Minibinder variants against a Streptomyces putative zinc-finger domain-containing protein

The target is a putative zinc-finger domain-containing protein from Streptomyces, possibly a single domain of it: MQCSRVRTALSARLDGEQLPPGVTDGRLDAHLAGCADCRRWSEGAARLQRLIRAARDADGGGERP

The starting minibinder is: PSLEEKVRIIKSIIDLSKELVKRVPSLKEIGNIIVDNENTLLDRVIEEPEKPYPLEKFISMAMLHVSMVRASGAGLEDILRSIESLAEELMN

In silico complex, binder last:
């Protein structure tokens, strides 16, 4: 499976979206076991998601009066 | 905007994001991670044009990058405001 297709699928999985047709969690995990570059990409993507959530939470304290 | 317009705008933002990486070495690591994710989200927008989350996440990442550069004190307001304007076009 191509690394670019793996990364779009991992991106969808991180968002809680359905995986593309023909892609399973098992196939993604097998690719990650064999591909250090995609593991690094996955770690970076998870880090960004945490930063986005933290920024949203810091801004999201406003309730209307 | 049309899918074709969205793709053009996204590519413009990615180019500006790369310029931020060059201009702000102190944020190079996180900036490169942002650009890598922006490219993947462009692929998702093209492959899944009916789904809103890839575009929403792209915008969030671009705006996170702007916020980090602004907070760093690097200036670059012409680039930062260009990214903000293009992101606004994506939302409309």
């Amino acid at each position: 499976m191509q690394c670019s297709r793996v990364r779009t699928a991992l991106s969808a999985r991180l968002d809680g979206e359905q995986l593309p047709p023909g892609v399973t969690d098992g196939r993604l995990d097998a690719h990650l076991a064999g591909c250090a570059d995609c593991r690094r990409w996955s770690e970076g993507a998870a880090r960004l998601q945490r930063l986005i959530r933290a920024a949203r939470d810091a801004d999201g304290g406003g309730e209307r009066p | 905007p049309s899918l074709e317009e969205k793709v053009r705008i996204i590519k413009s933002i990615i180019d500006l994001s790369k310029e931020l990486v060059k201009r702000v070495p102190s944020l190079k690591e996180i900036g490169n991670i942002i650009v890598d994710n922006e490219n993947t989200l462009l692929d998702r927008v093209i492959e899944e044009p009916e789904k809103p989350y890839p575009l929403e996440k792209f915008i969030s990442m671009a705006m996170l990058h702007v916020s980090m550069v602004r907070a760093s004190g690097a200036g670059l307001e012409d680039i930062l405001r260009s990214i903000e304007s293009l992101a606004e076009e994506l939302m409309n």

All structures and effects on binding described here come from computation, and none has been measured.

The first candidate carries K22A, and predicted binding is stronger. Binder position 22, in helix 1, has no lasting contact with the target as either lysine or alanine, so the contacts do not explain the gain. K22A becomes part of the parent sequence, the best design so far, on which each new candidate is built and against which it is judged.

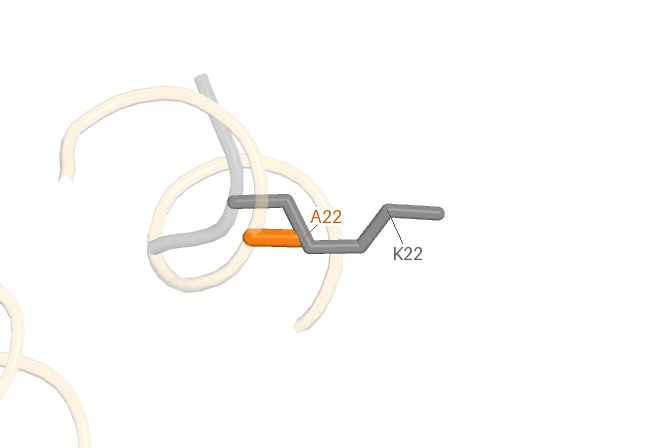
K22A is shown with no target residue near enough to draw; in the close-ups the old side chain is gray, the new one orange and target residues blue. Throughout, dashed lines are the polar contacts of just the one model drawn; only those that persist from model to model count as bonds in the text.

T40F is predicted to be strongly deleterious. The threonine, in binder helix 2, rests against target R7, T8 and W41, whereas the phenylalanine variant cannot be placed on the target with confidence. The ring is probably too large for a space that suits threonine. The parent sequence keeps T40.

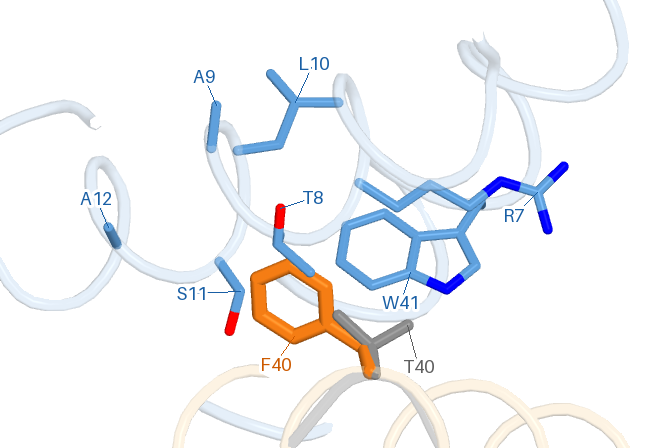
T40F is overlaid on the parent's pose, with target R7, T8, S11, A12 and W41 around it.

With T40Y+E48Q, predicted binding is much weaker. The tyrosine still meets target R7 and W41 and adds a hydrogen bond to R7, but it lies against S4 in place of T8. In a binder loop, E48Q removes a negative charge from beside target E17 and forms no steady contact. The two effects are not separated, though another large ring at position 40 is the likelier cause. Neither change is kept.

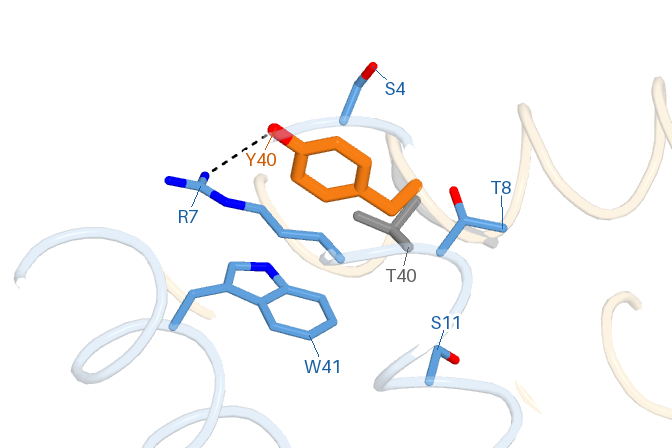
T40Y is shown with target S4, R7, T8, S11 and W41.

R44M, in helix 2, also makes predicted binding much weaker. The arginine lies along target T8, S11 and A12, hydrogen bonds to S11, and forms salt bridges with D15 and E17. With methionine, no reliable bound arrangement emerges. Methionine is long and flexible but uncharged, which suggests that this acidic patch needs the charged, hydrogen-bonding tip of arginine. R44 stays.

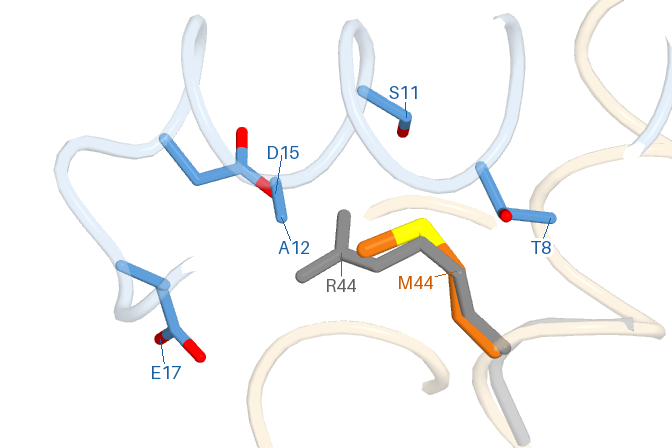
R44M is superimposed on the parent's pose beside target T8, S11, A12, D15 and E17.

The change S82R is predicted to be neutral. Neither serine nor arginine engages the target from this site in binder helix 4, so the added charge has no apparent partner there. The parent sequence is unchanged.

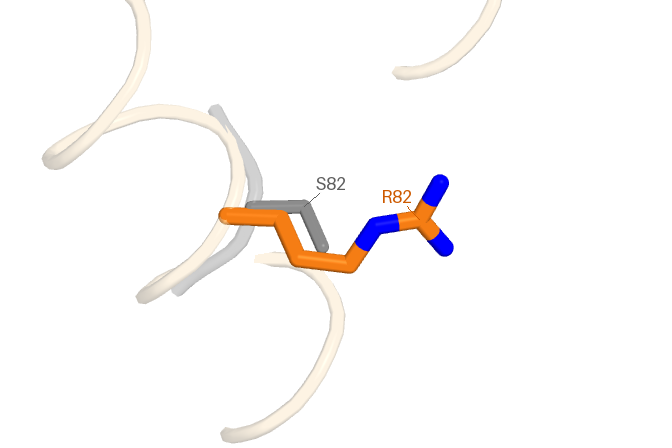
S82R is shown with no target residue close enough to draw.

For E56D, in binder helix 3, predicted binding is weaker. The side chain becomes shorter and keeps its charge, and neither form makes a steady target contact. Elsewhere, binder E48 no longer sits near target E17, which should if anything ease repulsion. The contacts leave the loss unexplained, and the change is dropped.

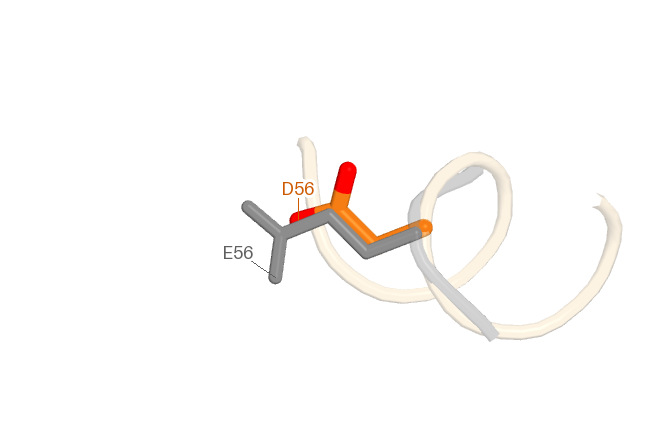
E56D is shown with no target residue in drawing range.

S60E, also in helix 3, is predicted to be deleterious. The serine touches target I52 and hydrogen bonds to target R56. Glutamate keeps the I52 contact and forms a salt bridge with R56, and binder E48 is again no longer close to target E17. A new salt bridge need not be a net gain: it may fail to repay the cost of putting a larger, charged group next to hydrophobic I52. S60 is retained.

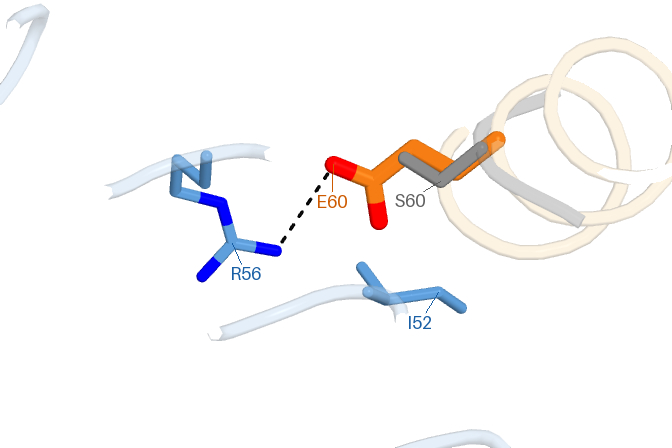
S60E is shown with target I52 and R56.

The candidate T40F+K51H has much weaker predicted binding and is set aside. In the parent sequence, binder T40 sits against target R7, T8 and W41, while loop residue K51 only grazes target E17 and Q18. The variant gives no dependable model of the complex. T40F alone does the same, so little can be learned here about histidine at 51.

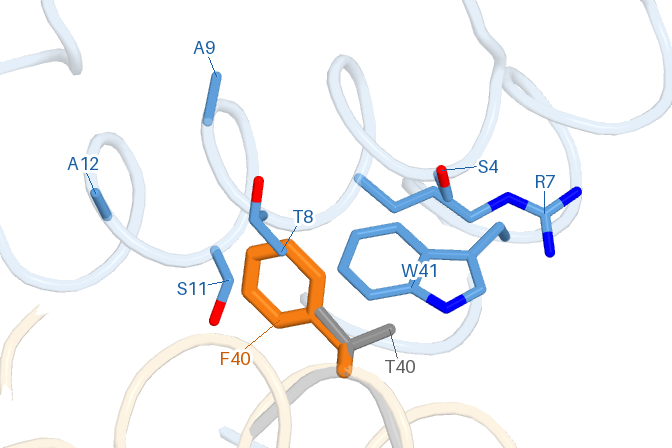
T40F from this pair is laid onto the parent's pose, near target S4, R7, T8, S11 and W41.

K51N leaves predicted binding about the same. Where the binder's lysine brushes target E17 and Q18, asparagine makes a hydrogen bond to E17. A bond at the edge of an interface competes with water, which may be why it adds so little. The parent sequence keeps K51.

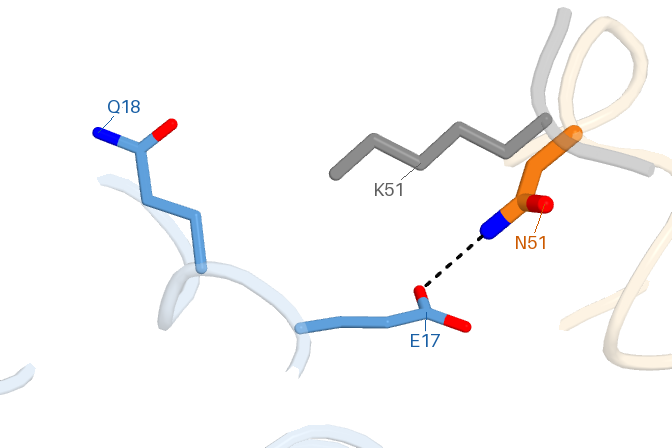
K51N is shown with target E17 and Q18.

T40Q+E47Y, both in helix 2, is predicted to be strongly deleterious. Glutamine touches target R7, T8 and W41 just as threonine does. The tyrosine loses the faint contact of binder E47 with target T8, and binder K57 loses its hydrogen bond to target Q49. Neither change is isolated, but every candidate with a larger residue at 40 fares badly, which is consistent with limited room there. Both are discarded.

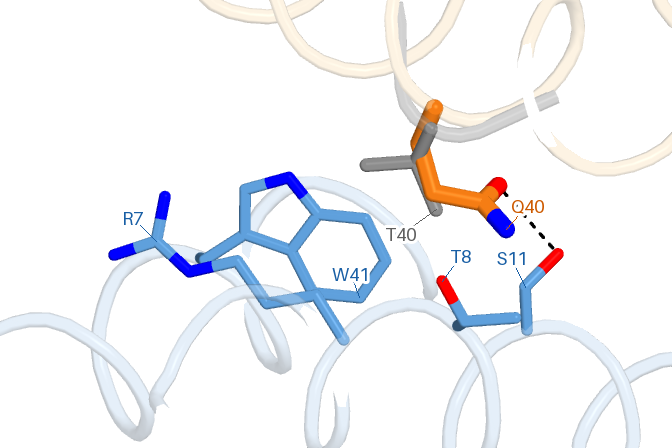
T40Q is shown among target R7, T8, S11 and W41.

With I46K, predicted binding is essentially unchanged. Although it belongs to binder helix 2, like T40 and R44, position 46 holds no contact with the target as either a hydrophobic or a charged residue. I46 remains.

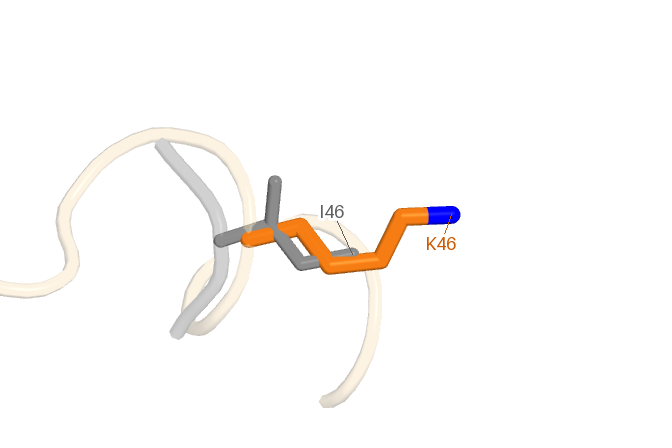
I46K is shown with no target residue near enough to include.

N39K+E48R is predicted to be beneficial. Binder position 39, in helix 2, has no steady target contact before or after. In the loop, E48R removes the like-charge pairing with target E17, though the arginine finds no lasting partner. Elsewhere, binder K57 gains a contact with target I52, binder S60 loses its own with I52, and binder R44 comes away from target T8. A more positive binder may suit the acidic region around target D15 and E17, but neither change can be credited alone. Both enter the parent sequence.

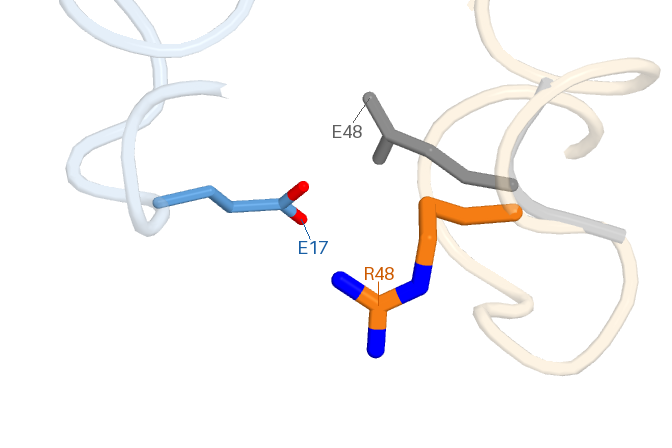
E48R is shown with target E17.

M61A, in helix 3, makes predicted binding much stronger. Methionine presses on target L48 and I52, and alanine hardly reaches them. The neighboring contacts rearrange: binder I30 shifts from target R47 and L48 to L51, binder I33 leaves L48, and binder S60 regains I52. One reading is that methionine crowds this hydrophobic face, and a small residue lets the helices settle together more comfortably. M61A is carried forward.

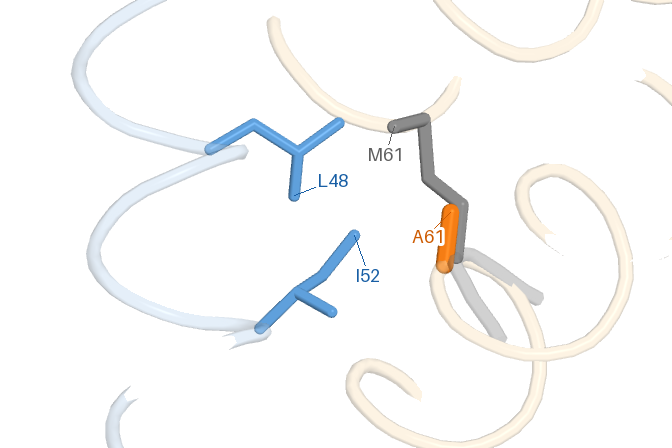
M61A is shown with target L48 and I52.

The candidate Y53R is predicted to be neutral. The tyrosine, in binder helix 3, leans on target D15. Arginine touches both D15 and E17 and hydrogen bonds to the D15 backbone, while binder K57 loses its contact with target I52. The gains and losses may simply cancel, and Y53 stays.

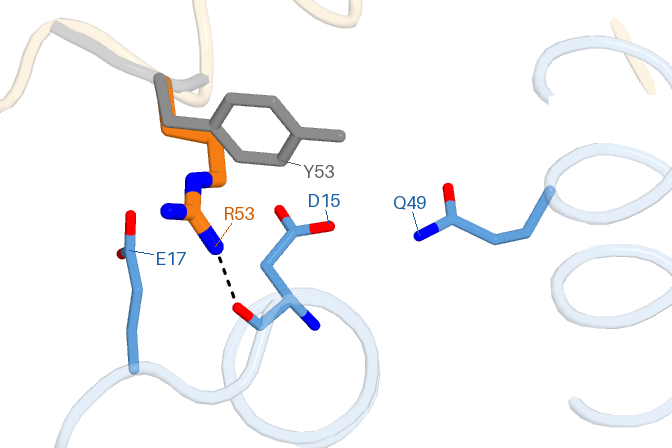
Y53R is shown with target D15, E17 and Q49.

Predicted binding is much weaker with N37D. The asparagine, in binder helix 2, sits against target A45 and L48, and with aspartate the binder's placement becomes uncertain. The two side chains are nearly the same size, so the likely problem is a negative charge shielded from water by nonpolar neighbors. The change is not kept.

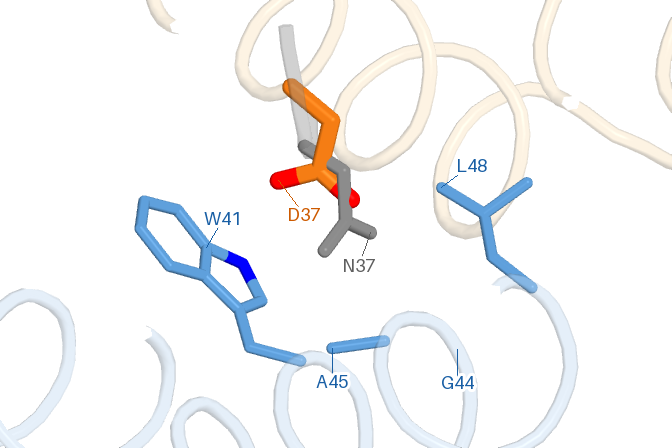
N37D is shown with target W41, G44, A45 and L48.

A61V+E89I is predicted to be strongly deleterious. Valine makes fuller contact with target L48 than alanine does, but binder K57 and S60 both lose target I52. Position 89, in binder helix 4, has no steady target contact in either form. Extra bulk at 61 would fit the comparison of methionine with alanine, and valine also suits helices less well, but a contribution from E89I cannot be excluded. The parent sequence takes neither.

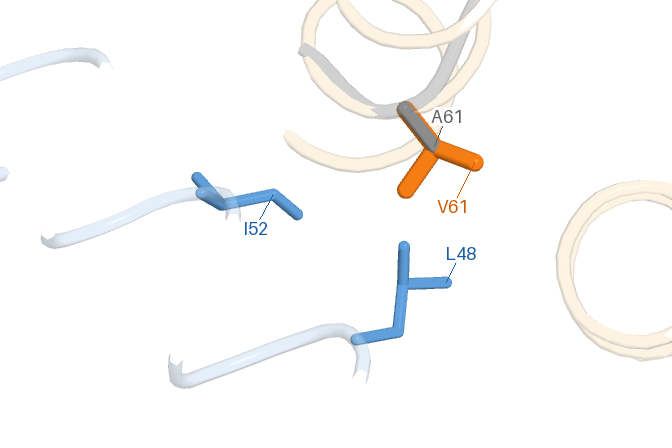
A61V is shown with target L48 and I52.

For L41P, predicted binding is much weaker. The leucine makes only glancing contact with target S11, yet the proline variant has no trustworthy bound model. Proline lacks the backbone hydrogen needed for helical hydrogen bonding, so it probably distorts binder helix 2, which presents N37, T40 and R44. L41 is retained.

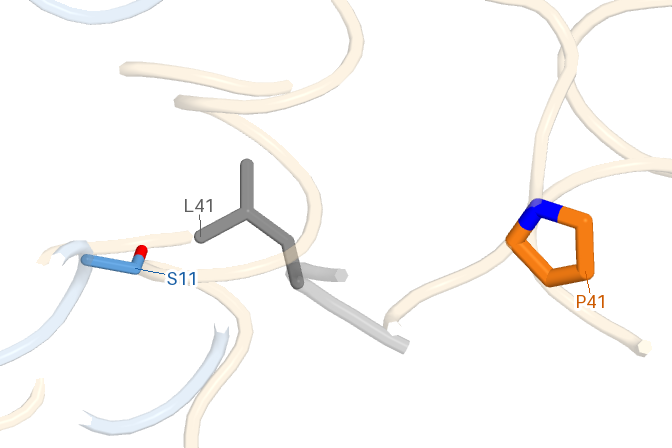
L41P is overlaid on the parent's pose next to target S11.

The pair I33V+R48Y gives weaker predicted binding. In binder helix 2, valine covers target G44 as isoleucine does. At loop position 48, a light touch on target Q18 gives way to an equally light one on P20 and P21, and binder I30 regains target R47. Either the smaller side chain at 33 or the lost positive charge at 48 could be responsible, and neither change is adopted.

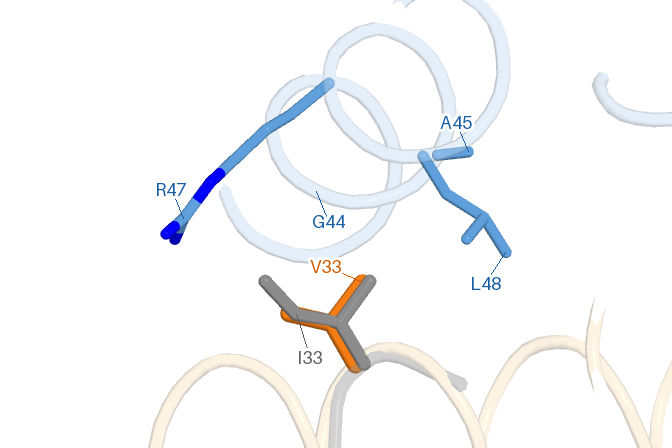
I33V is shown with target G44, A45, R47 and L48.

The best design overall carries K22A+N39K+E48R+M61A. Its predicted binding is much stronger than that of the starting minibinder, and its interface is modelled with confidence.

Its sequence is: PSLEEKVRIIKSIIDLSKELVARVPSLKEIGNIIVDNEKTLLDRVIERPEKPYPLEKFISAAMLHVSMVRASGAGLEDILRSIESLAEELMN

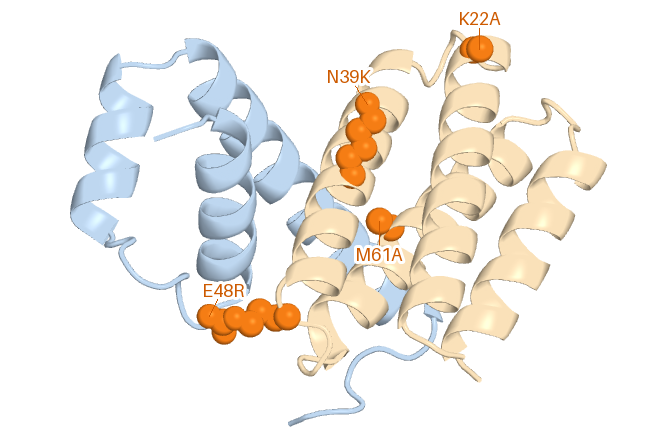
The whole final complex is shown with the target pale blue, the binder pale orange and the side chains that differ from the start as orange spheres.

The predictions favor a binder that meets this target with helices 2 and 3. On the polar side, they favor arginine at binder position 44, which hydrogen bonds to target S11 and pairs with D15 and E17. Binder Y53 and K57 also contact D15, with K57 reaching target Q49 and I52 as well. Added positive charge at 39 and 48 is favored as a pair. Position 40 does best with compact threonine against target R7 and W41, and position 37 with neutral asparagine against target A45 and L48.

Along the target's hydrophobic face, binder I30 and L64 meet L51, I33 covers G44, and S60 touches I52, while binder E29 pairs with target R47 nearby. Here the predictions favor a side chain as small as alanine at binder position 61. They disfavor bulk at 40 or 61, negative charge at 37 or 60, loss of the arginine at 44, and proline within helix 2.